# Substitutions in a minibinder against a Nocardia protein

The target was a Nocardia protein annotated as containing a protein-tyrosine-phosphatase-like N-terminal domain, and the sequence used may be just one domain of it. Its site was a mostly helical surface with a short loop at one end.

Target sequence: MTDSPVDSDRQYSDLTLDQQLALRAAADRLTEEFAGVARENVVNDLLHAAYDHIADHANFDNFVPLLAERYTRELLHAADEQRTGGRSTTDA

Starting binder, 79 residues: DKLKELLEKLKELAKENPEEYEKFVERFEKIVKEYEDGEKSEDEVVAEALKMAKNDFPDSDEVFKAILSIVVSFIASNN

Folding the sequences together gives this model.
């Protein structure tokens, strides 16, 4: 099934069931964790982009959903800090 | 502003690929302007920017992360 010539759009349809479930669970966790920072569809877009990037460069596909979640969490955390001014101290 | 700071950081990280950096900036500014004109939603800007990150800088983890930071800064500015 790895060589199917299917011309499908990028949602979870091209992934294994395990990867689809992992990404869905990750999106749910991130959406709850960062409610008020990013809406669910933005979280999904970030997670999907991180997944695709990591999958293109990964030697081991088994960890890609976890790495994608970590990347996305770091991005959303930075956005949350930017909104709250978590780096408002003066350096001079 | 933060977005400009992140673009300058991207420029430094992408200095080995200056044509791709210029293309990214031009396309990103265009899609942001379409958002400001009401032709794109925030979600569409984010999706396009992430697609550009994948397509234009597939080989650099640092450049990819910098572009995602730019996208996140855009989101933070609009929320």
């Amino acid at each position: 099934m790895t060589d199917s010539p299917v011309d499908s759009d990028r949602q979870y349809s091209d992934l294994t069931l395990d990867q689809q479930l992992a990404l869905r669970a990750a999106a749910d966790r991130l959406t709850e964790e960062f409610a008020g920072v990013a809406r669910e569809n933005v979280v999904n877009d970030l997670l999907h982009a991180a997944y695709d990037h990591i999958a293109d460069h990964a030697n081991f596909d088994n960890f890609v959903p976890l790495l994608a979640e970590r990347y996305t969490r770091e991005l959303l955390h930075a956005a949350d800090e930017q909104r709250t001014g978590g780096r408002s101290t003066t350096d001079a | 502003d933060k977005l400009k700071e992140l673009l300058e950081k991207l420029k430094e990280l992408a200095k080995e690929n200056p044509e791709e950096y210029e293309k990214f900036v031009e396309r990103f500014e265009k899609i942001v302007k379409e958002y400001e004109d009401g032709e794109k939603s925030e979600d569409e800007v984010v999706a396009e920017a992430l697609k550009m990150a994948k397509n234009d800088f597939p080989d650099s983890d640092e450049v990819f992360k910098a572009i995602l930071s730019i996208v996140v800064s855009f989101i933070a500015s609009n929320n």

Nothing was measured in a lab: the structures were modelled, and each effect was called from those predictions.

The site combined nonpolar target residues, including V37, V42, L46, A49, A50, L75, L76 and A79, with polar ones such as R39, D52, H53, D56 and R83. The binder faced it mainly with helices 3 and 4. Each mutant was compared with the parent sequence, meaning the best design up to that point.

## The center and edges of the binding face

The first mutant, S60Y with S73Q, was predicted to bind worse. In the parent sequence, the binder's loop residue S60 had only grazed target H53, while S73 in helix 4 had hydrogen-bonded to target Q82. The mutant could not be placed reliably on the target, and neither substitution could be singled out.

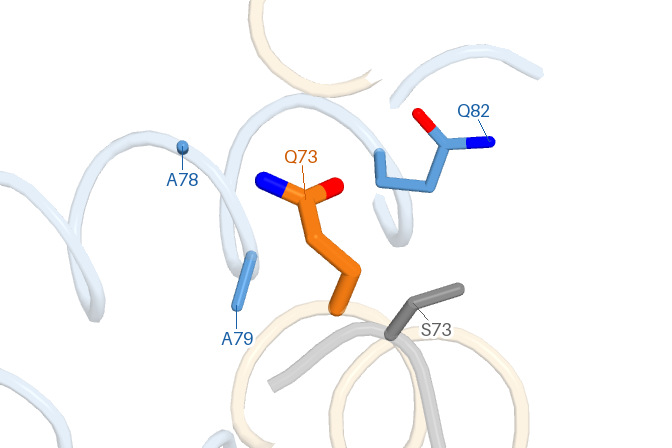
S73Q near target A78, A79 and Q82, with the old side chain gray, the new one orange and target residues blue. In every panel, a dashed line is a polar contact in that particular model; only those that persist from model to model count as bonds in the text.

Pairing K2H with F64V was disfavored by the calculation. Binder K2, in helix 1, had rested against target Q82, and F64, in helix 4, had covered target A49, A50 and H53. Valine may have been too short to span that patch, but there was no dependable pose to check.

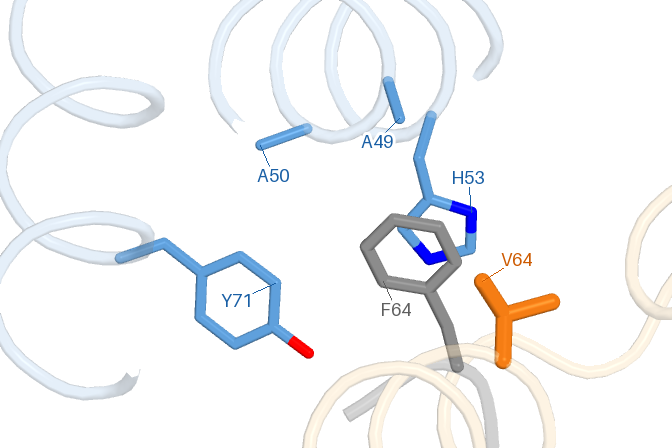
F64V beside target A49, A50, H53 and Y71.

For D43Y with A76W, the predicted effect was negative. Binder D43 in helix 3 had hydrogen-bonded to target N41, and A76 in helix 4 had sat against target A79, Q82 and R83. Either large ring might have crowded the interface, though the mutant's placement was too uncertain to tell.

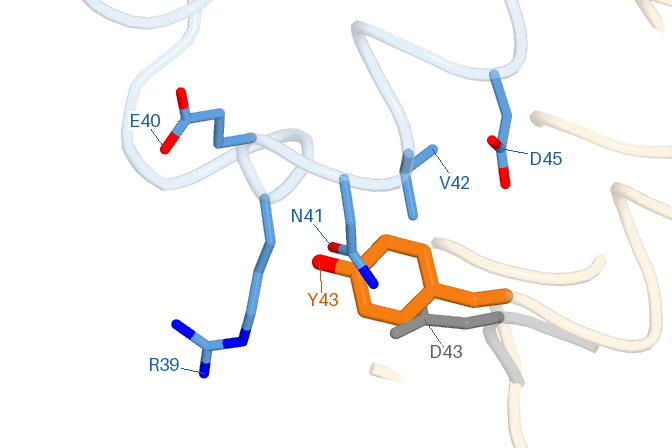
D43Y, laid onto the parent's pose, near target R39, N41, V42 and D45.

A mutant carrying L50F and D61P was less likely to bind, by the model. Binder L50 in helix 3 had nestled against target D45, L46 and A49, and D61 in helix 4 had hydrogen-bonded to target H53. No trustworthy complex emerged to show whether the bigger ring or the proline was responsible.

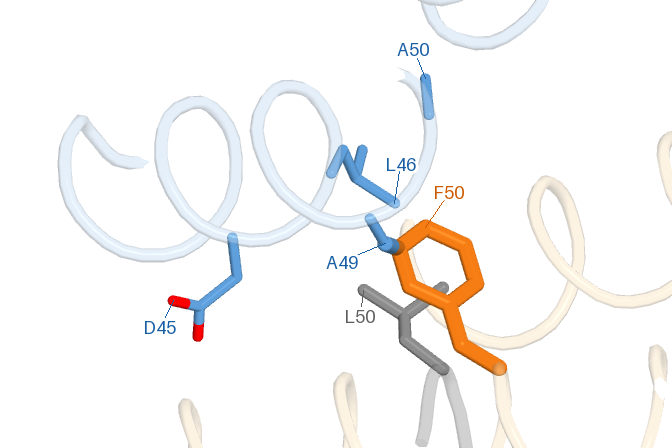
L50F facing target D45, L46, A49 and A50.

L50Y together with F64R was predicted to diminish binding sharply, and left the pose unresolved. Both original binder side chains had lain against target A49. Bringing a hydroxyl and a positive charge to this largely nonpolar patch plausibly made it harder to bury.

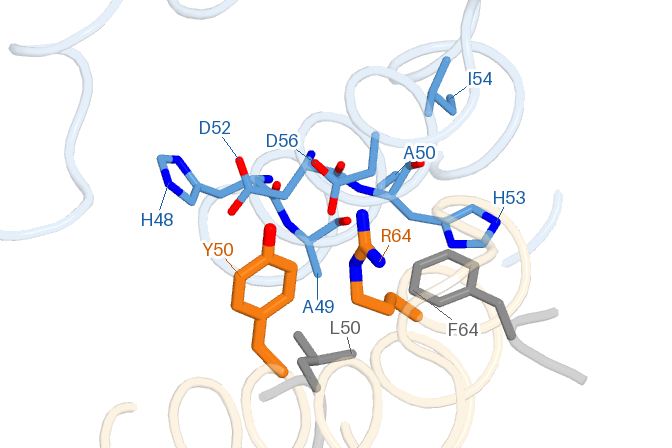
L50Y and F64R, laid onto the parent's pose, near target A49, A50, D52 and H53.

## The binder's loop and the ends of helix 4

The combination of P58R and A76V was predicted to bind better. In the binder's loop, R58 kept the backbone hydrogen bond to target H57 and added a salt bridge to target D56. Binder V76 still touched target A79 and R83, and reached V37 and D80 in place of Q82. Binder V72 also gained target L76, while S73 lost its hydrogen bond to target Q82.

Either the charge pairing or the fuller packing could have accounted for the gain. Both substitutions went into the parent sequence.

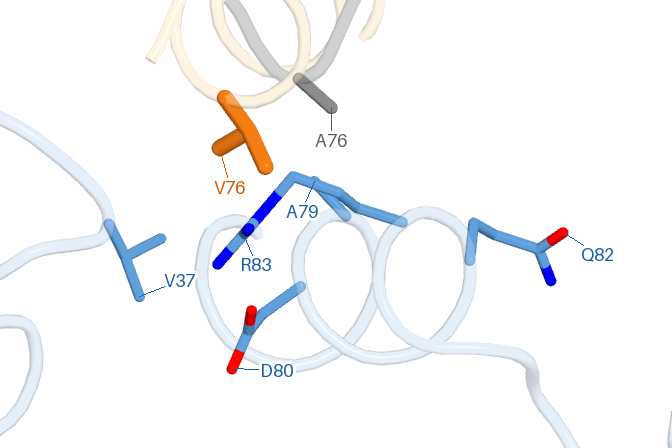
A76V among target V37, A79, D80, Q82 and R83.

I75P had a strongly negative predicted effect. Binder I75 had leaned on target A38 and V42, and the mutant had no reliable pose. Proline lacks the backbone NH that a helix uses for hydrogen bonding, so it probably distorted helix 4.

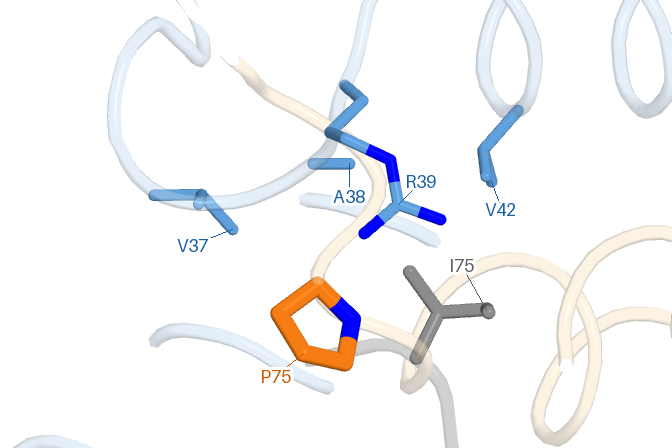
I75P, laid onto the parent's pose, near target V37, A38, R39 and V42.

With E42D and V76L, the binder was predicted to bind worse. The shorter acid at binder position 42, in helix 3, kept its salt bridge to target R39, but neighboring D43 lost its own. Binder L76 picked up target A38 and gave up D80 and R83, while binder I75 lost A38.

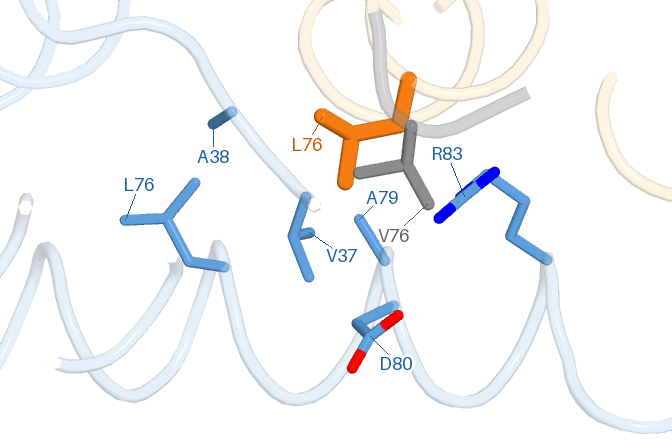
V76L, from the mutant with E42D, among target V37, A38, L76, A79, D80 and R83.

V76L alone was also disfavored by the calculation. This time the leucine kept all of valine's partners and added target A38, yet binder I75 again lost A38 and binder N79 came off target V37. The longer side chain seemed to gain contact at its neighbors' expense.

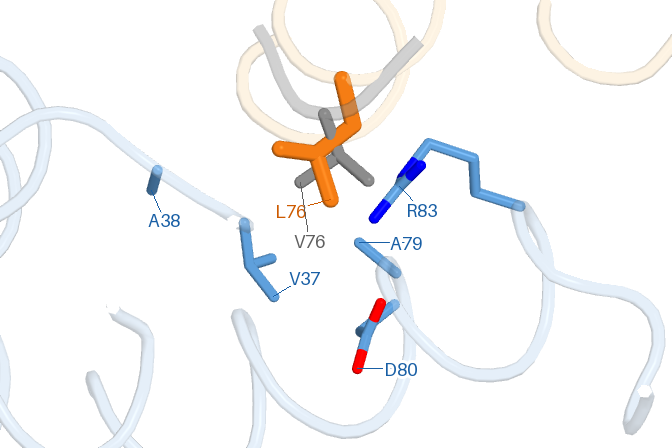
V76L alone, with target V37, A38, A79, D80 and R83.

F64Q made the binder far less likely to bind, by the model, and no convincing complex formed. The parent's ring had lain on target A49 and H53. Glutamine is flexible and polar, and taken with the valine and arginine mutants, this suggested that the patch needed a broad nonpolar surface.

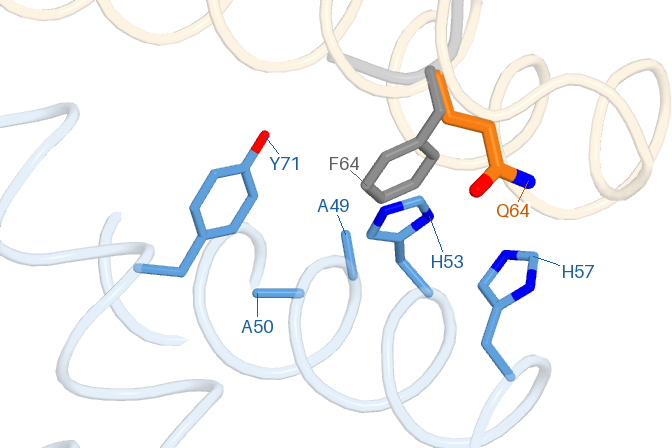
F64Q near target A49, A50, H53, H57 and Y71.

## Along helix 4

V72T was predicted to boost binding. Threonine has nearly the shape of valine, and it touched the same target leucines, L46, L75 and L76. Elsewhere, binder V46 gained contact with target V42, and binder I75 with target L46. The helices may have settled a little differently, but the contacts did not explain why a hydroxyl suited this nonpolar spot. T72 was carried forward.

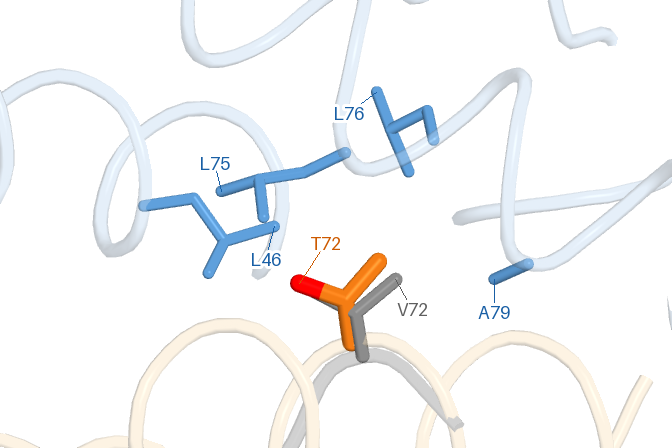
V72T against target L46, L75, L76 and A79.

Together, S73Q, I75A and S77A left predicted binding about the same, so the parent sequence stayed. Binder Q73 lay more fully on target A79 than serine had, and A77 just brushed target R83. Binder A75 kept target V42 but lost A38 and L46. Tolerance of so small a residue suggested that proline's earlier problem lay in the backbone, although compensation here was possible.

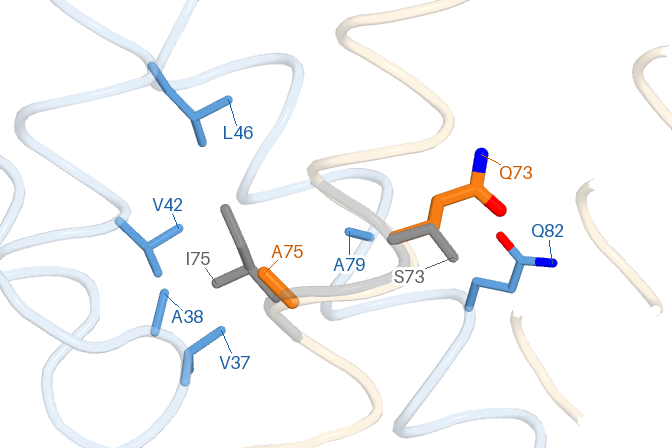
I75A and S73Q near target V37, A38, V42, L46, A79 and Q82.

The calculation favored the mutant with V63G, S73Q and F74Y. Binder positions 63 and 74 had no consistent target contact before or after, and Q73 only skimmed target A79 and Q82. Binder L68 even lost target Y71, and I75 lost target A38. The contacts therefore offered no explanation, and no single substitution could be credited. This mutant became the parent sequence.

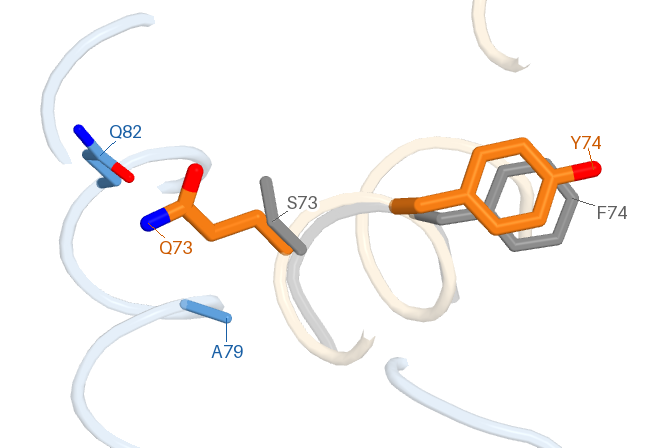
S73Q and F74Y, with target A79 and Q82.

S69T, T72V and V76A in combination were predicted to diminish binding. Binder position 69 stayed at the fringe of target L75. Returning to valine at binder position 72 lost target A79, and returning to alanine at 76 lost target V37. Some contacts appeared elsewhere, but the result was consistent with the earlier gains from T72 and the pair containing V76.

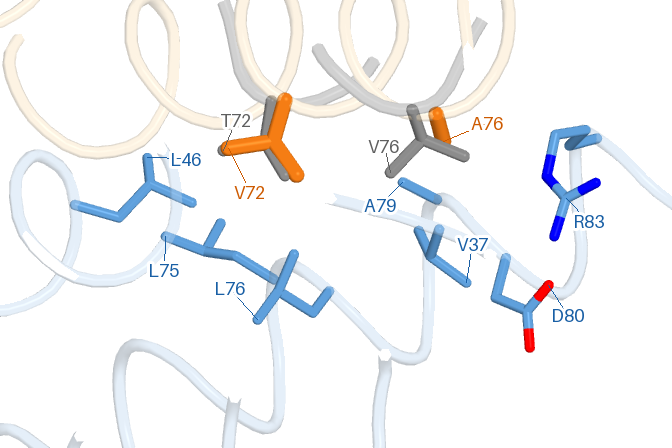
T72V and V76A near target V37, L46, L75, L76, A79 and R83.

For K65R with I75V, the predicted effect was roughly neutral. Binder R65 kept lysine's contact with target Y71, reached target L75 and formed a salt bridge with target E74. Binder V75 held on to target V42 but lost L46. The changes may have offset each other, or neither may have mattered much, and they were not kept.

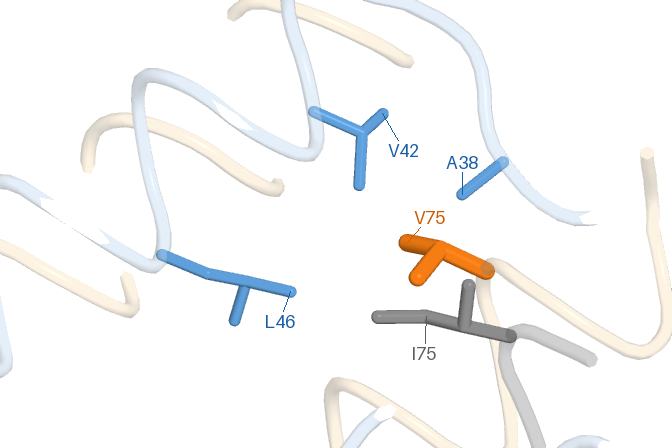
I75V beside target A38, V42 and L46.

D61P by itself made no real difference to predicted binding and was not adopted. The binder's hydrogen bond to target H53 gave way to a glancing contact, so that bond appeared dispensable. Proline is often tolerated at the start of a helix, where this residue sat. That pointed toward L50F as the trouble in the earlier pair, though the parent sequence had since changed.

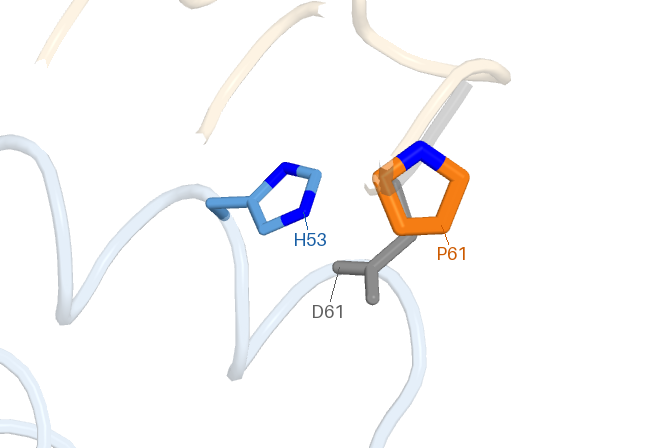
D61P next to target H53.

With S77A alone, the binder was about as likely to bind as before, by the model. Serine and alanine both only brushed target R83, so the hydroxyl seemed to contribute little. The parent sequence retained serine.

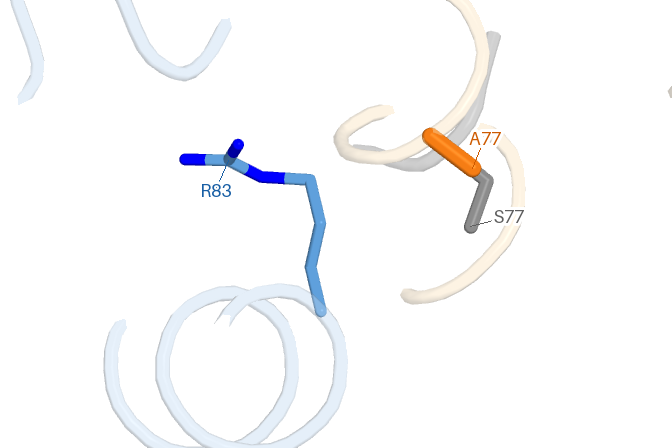
S77A next to target R83.

## Helix 3

L50A was predicted to bind much worse. The binder's leucine had packed against target D45, L46 and A49, whereas alanine scarcely reached A49 and probably left a gap. Since the mutants with phenylalanine or tyrosine here had also fared poorly, albeit alongside other substitutions, leucine's size and shape appeared to matter.

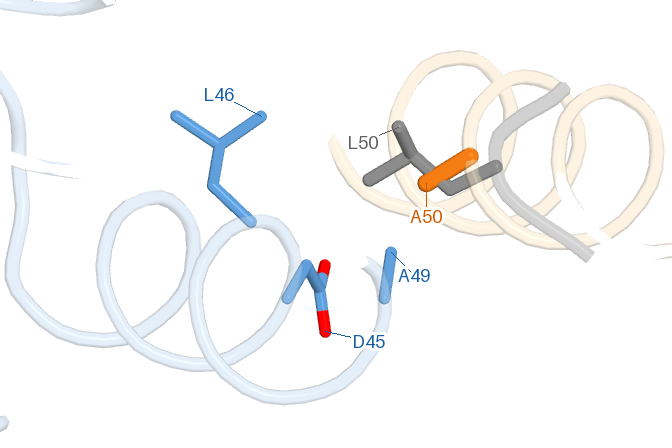
L50A facing target D45, L46 and A49.

The calculation neither favored nor disfavored K54R. The binder's arginine preserved lysine's packing and salt bridge with target D52 and added a bridge to target D56. Exposed charge pairs often yield little because they compete with water, which may have applied here. Lysine stayed.

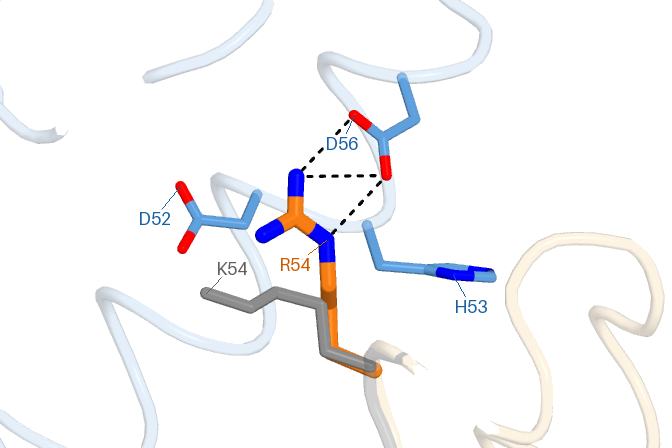
K54R near target D52, H53 and D56.

## What the target wants from a binder

The best design overall carried P58R, V63G, V72T, S73Q, F74Y and A76V. It had a confidently modelled interface and was predicted to bind far better than the starting binder.

Final sequence: DKLKELLEKLKELAKENPEEYEKFVERFEKIVKEYEDGEKSEDEVVAEALKMAKNDFRDSDEGFKAILSIVTQYIVSNN

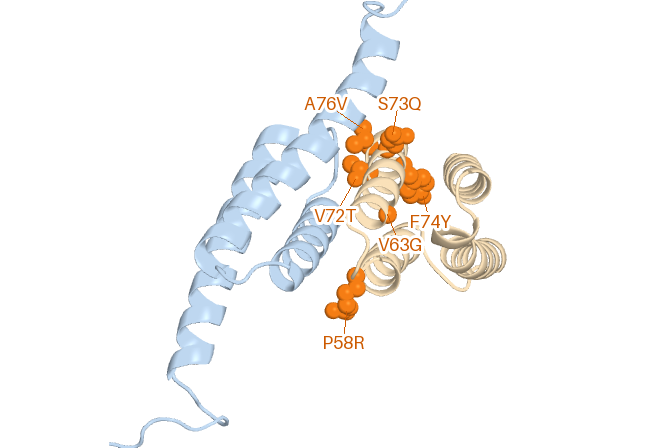
The whole final complex, with the target pale blue, the binder pale orange and side chains that differ from the start as orange spheres.

The predictions favored a nonpolar center, with binder L50 on target D45, L46 and A49, and binder F64 on target A49, A50 and H53. Along helix 4 they favored compact, branched side chains: T72 against target L46, L75, L76 and A79, and V76, first gained together with R58, against target V37, A79 and R83. Binder position 75 accepted isoleucine, valine or alanine over target V42 in the combinations tried.

At the rim, the best design matched charges, pairing binder D43 with target R39, K54 with target D52 and R58 with target D56. Further salt bridges brought no clear predicted gain, and binder positions 61 and 77 tolerated the substitutions tried.

The calculations argued most strongly against shrinking binder L50, making position 64 polar, or putting proline at 75. They also disfavored leucine at 76 and, less certainly, aromatic rings at 50 or 76.